Biochemist: How does the starting antibody Fv sit on its target, a transthyretin-like family protein from Trichinellida?

Target: MRFRVFILFTLTIIHTITPSEGRTRCVKAIGKLICKANATHAVDVEIELFDDDGFLNPDDQMGWTTSNDDGTFHVEGCGYDFLSDPDPYLKIWHACGGGSHRYYRTPIQMIFQPEVNDFGEIVLDQE

Starting design: VH: EVQLVESGGGLVQPGGSLRLSCAASGFTFSLYIMHWVRQAPGKGLEWVAYINPGDGKTSYADSVKGRFTISADTSKNTAYLQMNSLRAEDTAVYYCARIEVSVPKIFDYWGQGTLVTVSS VL: DIQMTQSPSSLSASVGDRVTITCRASQSIDDRLAWYQQKPGKAPKLLIYSASTLESGVPSRFSGSRSGTDFTLTISSLQPEDFATYYCQQTAIKPFTFGQGTKVEIK

Predicted structure:
């Protein structure tokens, strides 16, 4: 199914305004968590890979992992957006520096398999 | 149809060992974190351990750490709980349950359980 | 460890009654709370997750709510099949602890 396009002779180049078909795209996200206050607070930390579905839908979780003993992580998942590619980002559920657990949310980074989506070093207690 | 079938329970003396199995079918095994939850007779539920078959990461309750080992064989869609140095307080029905990796932390399906009795 | 204090530990009710069960977490768990129903000799069954979201196939007479660290399961009109033990569980911080359970019995 697809769409509706009226490609008339007058719009041979520019008249192809098709609704973007949804795409299933997969992400391999990597990075390293840093907690300056206490390095052990970056170990076994929950990392959630999300698709930012915009205002029309709640964000979908694409994957989940926990950080390694050195703070590194690797999480994979696939997402589907009706109108475009998925908008992947990470949510990190942590208690770096003590206190109650809270989320750290990364910016969206649209890098899909077969490329590696490297979020680099994520400093959980950055000001 | 989703199925989780536990097996390997039985009567064992204190200090003994048992290996429980949780055979899974009807879903993509690598997309689920497999858990063991136990319930002593007449008591409430106690989380025991989990394994993520996708990356092999595990976690254990303090009450079983060092004595129990969770593992998974993705080619057989089966999770295992190796229980060593068993104690009377380990007597319980052991359930396996699943949590979808991509959705937070709900046990949407449980097996029927297998009884472990630790008694002289 | 996060302690989940569930109350009451038991109650007696009649068919058609409104039943309320509460769970208090010893610290903030956001909305990472689930409710389960367990009948004798059976595995627990998921009713509600994320504090208030009804699991597929669960009757609409079940509902969940949150106020801070206080969580409530409500059965609006108790049915014969609802006589069971109910558990809350937090999944915010390992170990993922359960409340001690609430047994709902026929009056």
């Amino acid at each position: 199914m697809r769409f509706r396009v009226f490609i008339l002779f007058t719009l041979t180049i520019i008249h192809t305004i098709t609704p973007s078909e949804g795409r299933t795209r997969c992400v391999k996200a990597i990075g390293k968590l840093i907690c300056k206050a206490n390095a052990t607070h970056a170990v076994d930390v929950e990392i959630e890979l999300f698709d930012d579905d915009g205002f029309l839908n709640p964000d979908d979780q694409m994957g989940w992992t926990t950080s390694n003993d050195d703070g590194t992580f690797h999480v994979e998942g696939c997402g589907y957006d009706f109108l475009s590619d998925p908008d992947p980002y990470l949510k990190i559920w942590h208690a770096c520096g003590g206190g109650s657990h809270r989320y750290y949310r990364t910016p969206i980074q649209m890098i899909f398999q077969p490329e590696v989506n490297d979020f680099g070093e994520i400093v959980l207690d950055q000001e | 149809e989703v199925q989780l079938v536990e097996s390997g329970g039985g009567l064992v003396q204190p200090g003994g060992s048992l290996r429980l199995s949780c055979a899974a079918s009807g879903f993509t095994f690598s997309l689920y974190i497999m858990h063991w939850v136990r319930q002593a007779p007449g008591k409430g539920l106690e989380w025991v351990a989990y394994i993520n078959p996708g990356d092999g990461k595990t976690s254990y309750a303090d009450s079983v750490k060092g004595r129990f080992t969770i593992s998974a064989d993705t080619s057989k869609n089966t999770a295992y709980l190796q229980m060593n140095s068993l104690r009377a307080e380990d007597t319980a029905v052991y359930y396996c349950a699943r949590i979808e990796v991509s959705v937070p932390k709900i046990f949407d399906y449980w097996g029927q359980g297998t009884l472990v009795t630790v008694s002289s | 460890d996060i302690q989940m204090t569930q109350s009451p530990s038991s109650l007696s009710a009649s068919v058609g009654d409104r039943v309320t069960i509460t769970c208090r977490a010893s610290q903030s768990i956001d909305d990472r709370l689930a409710w389960y129903q367990q009948k004798p000799g059976k595995a627990p069954k998921l009713l509600i997750y994320s504090a208030s979201t009804l699991e597929s196939g669960v009757p609409s007479r079940f509902s969940g709510s949150r106020s801070g660290t206080d969580f409530t399961l409500t059965i609006s009109s108790l049915q014969p099949e609802d006589f069971a033990t109910y558990y809350c569980q937090q999944t915010a911080i390992k170990p993922f602890t359960f409340g001690q359970g609430t047994k709902v019995e026929i009056k």

Structural biologist: Every structure and binding effect here is computed, not measured. H: and L: mark the heavy and light chains, target residues have no prefix, and numbering is sequential along each chain.

The Fv lies across the target's strands. H:Ile33, H:Val101 and H:Lys105 rest against Trp64, while H:Lys57 hydrogen-bonds to Thr65, Thr66 and Asn68. The light chain meets Trp93 and His101. Salt bridges join H:Lys105 to Glu46, L:Arg32 to Glu46 and Glu48, and L:Lys94 to Asp44.

Biochemist: What does H:I33E/H:K105S do?

Structural biologist: It is predicted to bind much more weakly. The variant cannot be placed reliably, so its contacts are unknown. Both original residues touch Trp64, and removing the lysine's bridge to Glu46 while adding a negative charge probably suits this acidic surface poorly.

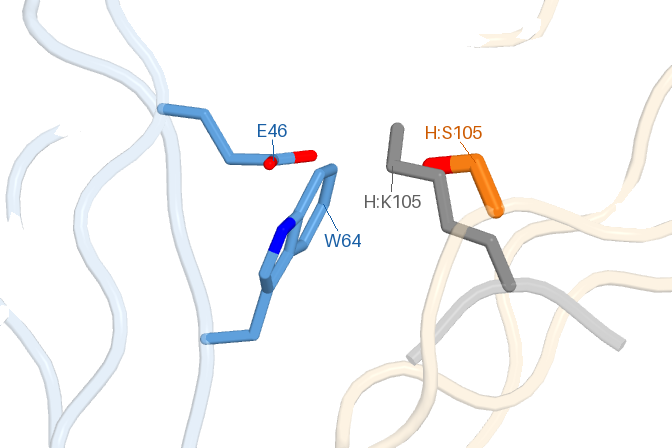
H:K105S near Glu46 and Trp64, with the old side chain gray, the new one orange and target residues blue. These views use one predicted model apiece and draw its polar contacts as dashes; only those that persist from model to model count as bonds in the text.

Biochemist: And H:V103G/L:A92P/L:K94R?

Structural biologist: That ranks far higher and becomes the working design. In CDR-L3, L:Arg94 bridges both Asp44 and Glu46 and adds hydrogen bonds, plausibly because its broad guanidinium group can serve two acids. L:Pro92 lies against Trp93, replacing alanine's backbone hydrogen bond. H:Gly103 only grazes Gln61, as valine does, and L:Arg32 lets go of Glu46, Trp93 and Tyr103. The substitutions share the credit.

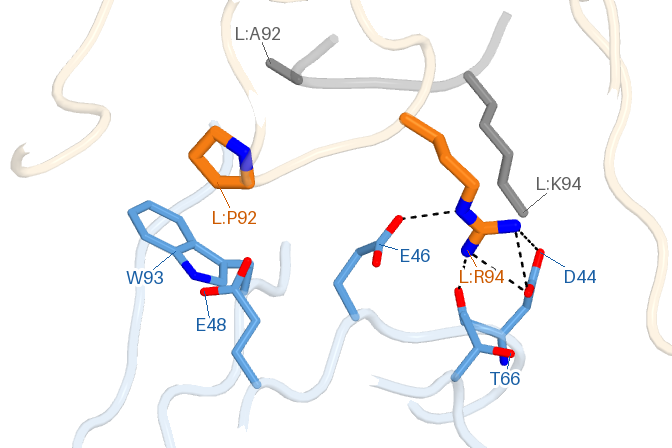
L:K94R and L:A92P with Asp44, Glu46 and Trp93.

Biochemist: How about H:G103Y/H:P104V/L:I93V?

Structural biologist: It is expected to hurt. Both CDR-H3 positions still just brush Gln61, and L:Val93 keeps isoleucine's partners, Trp93 and His101. L:Gln27 loses its packing against His101, but otherwise the contacts explain little.

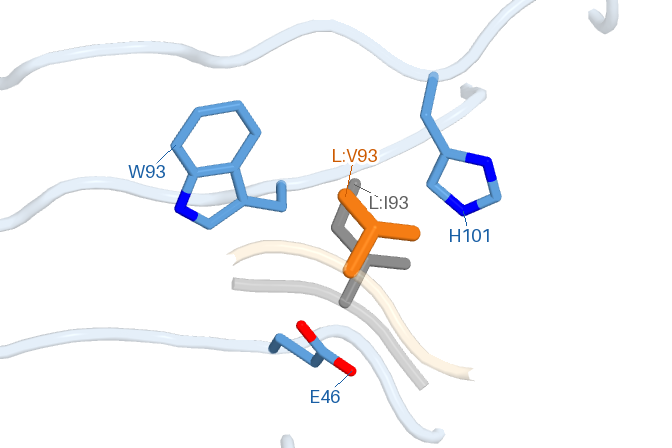
L:I93V beside Trp93 and His101.

Biochemist: What happens with L:R32K/L:P92S?

Structural biologist: Predicted binding is much weaker. L:Lys32 has no lasting contact to replace arginine's bridge to Glu48, and small, polar L:Ser92 hardly reaches Trp93. L:Asp30 also loses a bridge to Lys91, and L:Gln27 leaves His101, suggesting that the light chain loosens broadly.

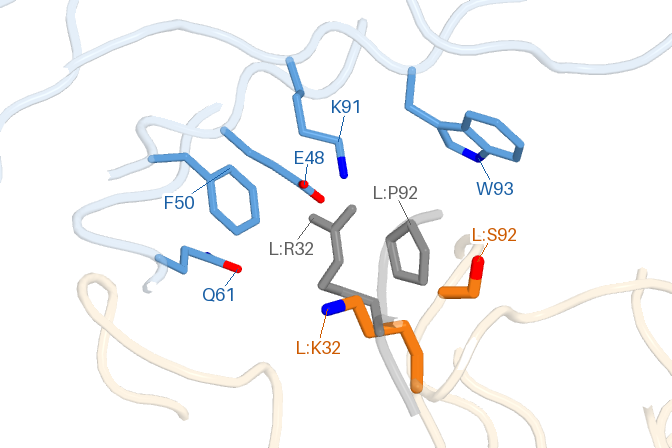
L:R32K and L:P92S with Glu48, Lys91 and Trp93.

Biochemist: And H:E100I/L:R32E?

Structural biologist: This design is predicted to bind much more tightly and takes over as the working design. In CDR-L1, arginine pairs with Glu48 but sits near the positive Lys91. Glutamate reverses that, pairing with Lys91 while sitting near Glu48, and also packs against Trp93. Elsewhere, H:Val101 gains a backbone hydrogen bond with Trp64. H:Ile100 only skims Trp64, like the glutamate it replaces, though shedding that negative charge may contribute too.

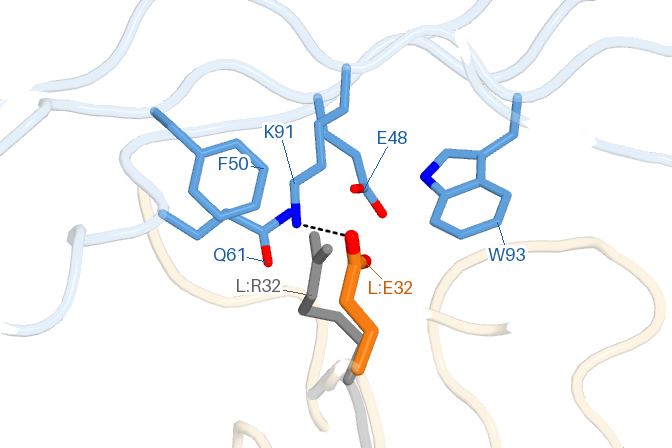
L:R32E among Glu48, Lys91 and Trp93.

Biochemist: What of H:I99F/L:P92K?

Structural biologist: It is predicted to impair binding severely, and no dependable pose emerges. In the working design, H:Ile99 fits against Trp64 and L:Pro92 against Trp93. A bulkier ring or a long, charged side chain could upset those fits.

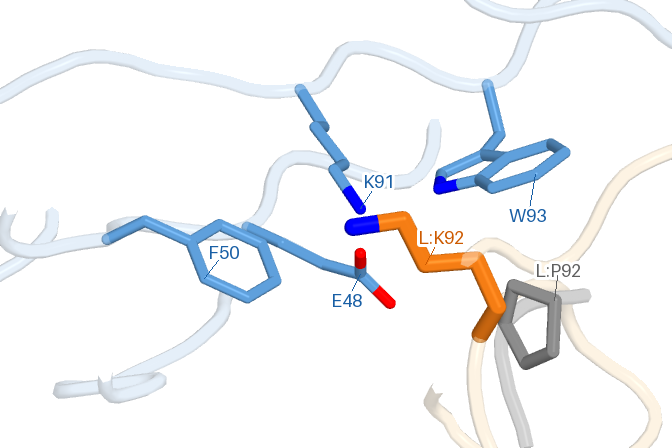
L:P92K laid onto the earlier design's pose, near Lys91 and Trp93.

Biochemist: How does H:H35F/H:P104L fare?

Structural biologist: It ranks lower. H:Phe35 just reaches Trp64, where histidine has no stable contact, and H:Leu104 is as marginal at Gln61 as proline. The cost may be indirect, since packing is lost between H:Tyr50 and Trp64 and between H:Lys105 and Glu48.

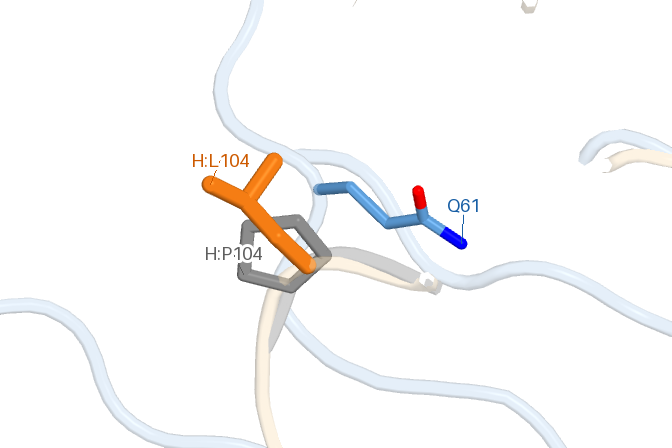
H:P104L beside Gln61.

Biochemist: And H:V101L/L:F96Y?

Structural biologist: Predicted binding is about unchanged, so the working design stays. H:Leu101 keeps the backbone bond with Trp64. L:Tyr96, unlike phenylalanine, hydrogen-bonds to Glu46, but L:Arg94 loses its backbone bond to that residue and H:Lys105 its packing on Glu48. The gains and losses may cancel.

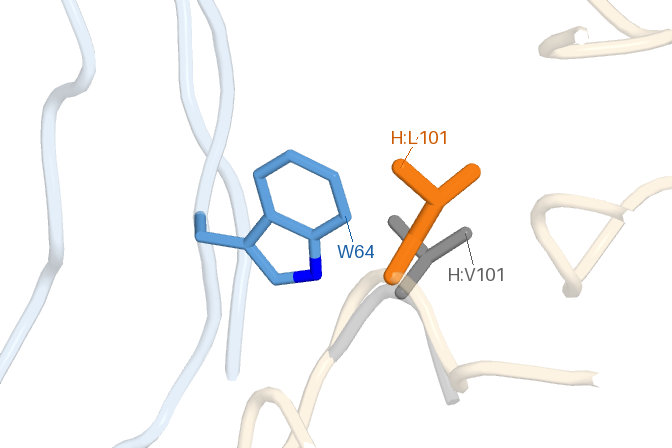
H:V101L beside Trp64.

Biochemist: What does H:K57D/H:K105R give?

Structural biologist: It is expected to reduce affinity sharply. In CDR-H2, the shorter H:Asp57 keeps one bond to Thr66 but loses lysine's bonds to the Thr66 backbone and Asn68. H:Arg105 bridges only Glu46, whereas lysine also holds Glu48. L:Asp30 and L:Glu32 come off Trp93 as well. Either substitution could be responsible.

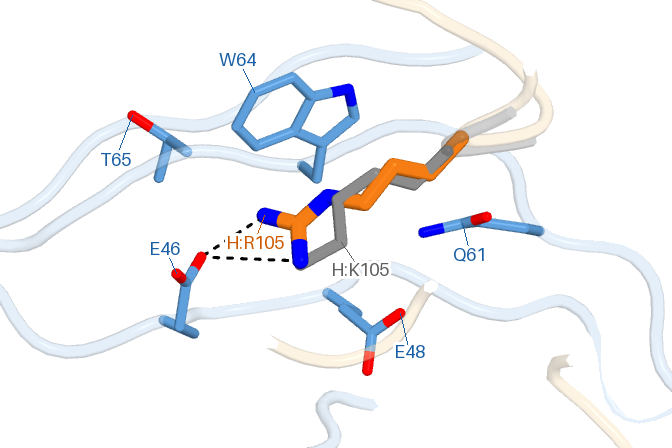
H:K105R with Glu46, Glu48, Gln61 and Trp64.

Biochemist: What about H:V101L/H:P104V/L:F96Y?

Structural biologist: That ranks far lower. L:Tyr96 again bonds to Glu46, but H:Leu101 now lies against Phe50, Gln61 and Trp64, without the backbone bond to Trp64. Only H:P104V separates this from the neutral H:V101L/L:F96Y design, so it accounts for the drop here. Proline scarcely touches the target, but its rigid ring probably holds CDR-H3 in shape.

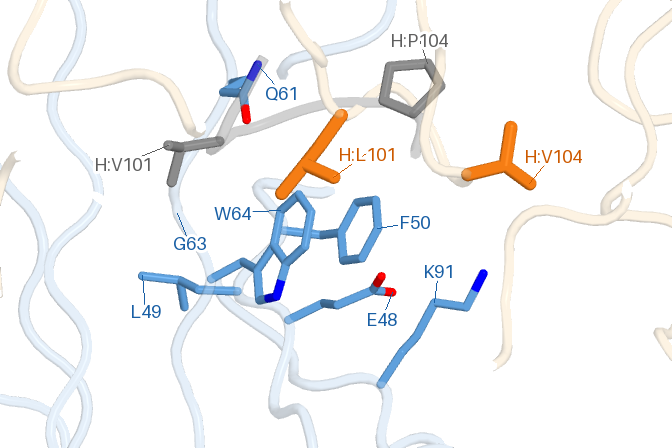
H:V101L and H:P104V near Phe50, Gln61 and Trp64, with the old binder laid onto the new pose.

Biochemist: And L:E32R/L:I93V?

Structural biologist: The pair is predicted to bind more weakly. L:Arg32 rests on Phe50, giving up glutamate's contacts with Lys91 and Trp93, and the smaller L:Val93 keeps His101 but loses Trp93. The missing salt bridge and thinner cover on that tryptophan are plausible causes.

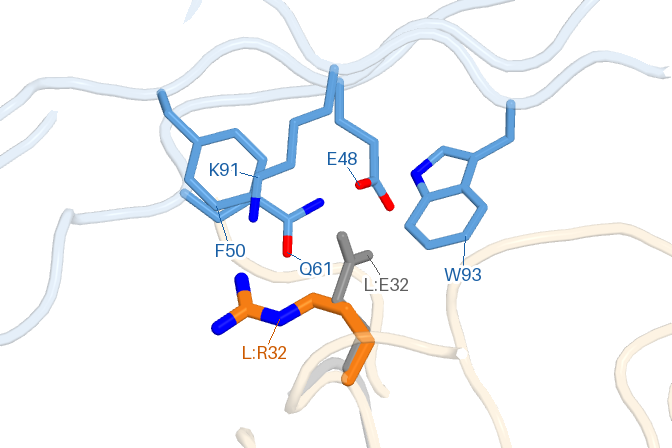
L:E32R with Phe50, Lys91 and Trp93.

Biochemist: How does H:P104V/L:R94P compare?

Structural biologist: It is expected to hurt badly. L:Pro94 has neither a charge nor a backbone NH, and arginine's network with Asp44 and Glu46 disappears. H:Val104 still only grazes Gln61, but that substitution is already suspect, so the loss cannot be assigned to L:R94P alone.

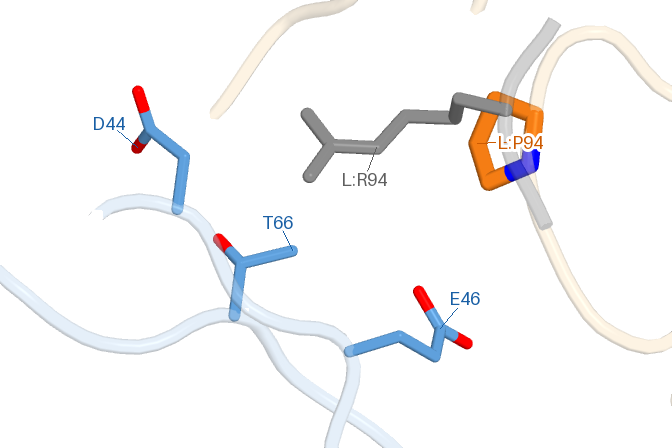
L:R94P near Asp44 and Glu46.

Biochemist: What comes of H:I33P/H:V101I?

Structural biologist: It is predicted to impair binding. H:Pro33 loses isoleucine's contact with Trp64, and H:Ile101 lacks valine's backbone bond to it. Neighbouring CDR-H3 links to Met62, Glu76 and Glu46 also go, suggesting a shifted loop.

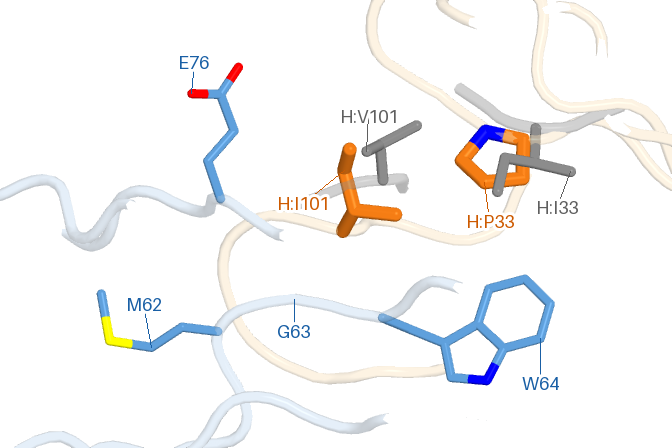
H:V101I and H:I33P with Met62, Gly63, Trp64 and Glu76.

Biochemist: And H:I33T/H:V101L?

Structural biologist: This is expected to enhance affinity, and it becomes the working design. H:Thr33, branched like isoleucine, stays against Trp64. H:Leu101 keeps the backbone bond and adds packing on that tryptophan, perhaps through its longer reach. Yet leucine brings no gain alongside L:F96Y, so neither substitution earns sole credit.

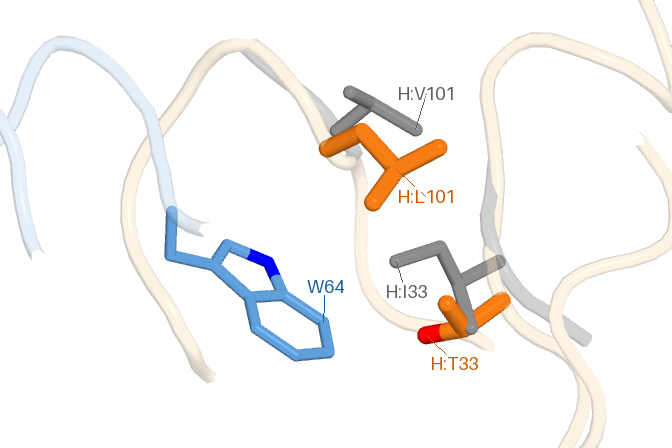
H:V101L and H:I33T around Trp64.

Biochemist: Which design comes out best overall?

Structural biologist: That one, which ranks far higher than the start. It carries H:I33T/H:E100I/H:V101L/H:V103G and L:R32E/L:A92P/L:K94R.

Final design: VH: EVQLVESGGGLVQPGGSLRLSCAASGFTFSLYTMHWVRQAPGKGLEWVAYINPGDGKTSYADSVKGRFTISADTSKNTAYLQMNSLRAEDTAVYYCARIILSGPKIFDYWGQGTLVTVSS VL: DIQMTQSPSSLSASVGDRVTITCRASQSIDDELAWYQQKPGKAPKLLIYSASTLESGVPSRFSGSRSGTDFTLTISSLQPEDFATYYCQQTPIRPFTFGQGTKVEIK

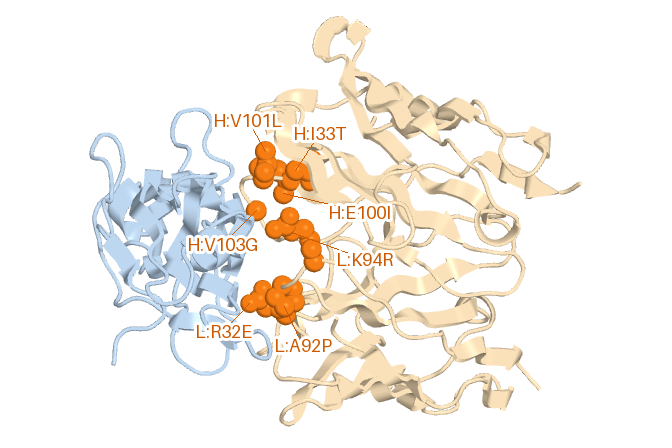
The final complex, with the target pale blue, the binder pale orange and side chains that differ from the start as orange spheres.

Biochemist: So what does this target want from a binder?

Structural biologist: The predictions favor covering both tryptophans with compact, mostly nonpolar side chains: H:Thr33, H:Ile99 and H:Leu101, joined by H:Tyr50, at Trp64, and L:Pro92 and L:Ile93 at Trp93. They also favor matching charge locally, with L:Arg94 at Asp44 and Glu46, H:Lys105 at Glu46 and Glu48, and the acidic L:Asp30 and L:Glu32 at Lys91. H:Lys57 supplies a long hydrogen-bond donor for Thr66 and Asn68, while the backbones of H:Leu101 and H:Gly103 pair with Trp64 and Met62, probably supported by H:Pro104.

They argue against replacing H:Pro104 and, less certainly because those substitutions come in groups, against changing the three basic residues, putting serine or lysine in place of L:Pro92, or using glutamate or proline where H:Thr33 sits.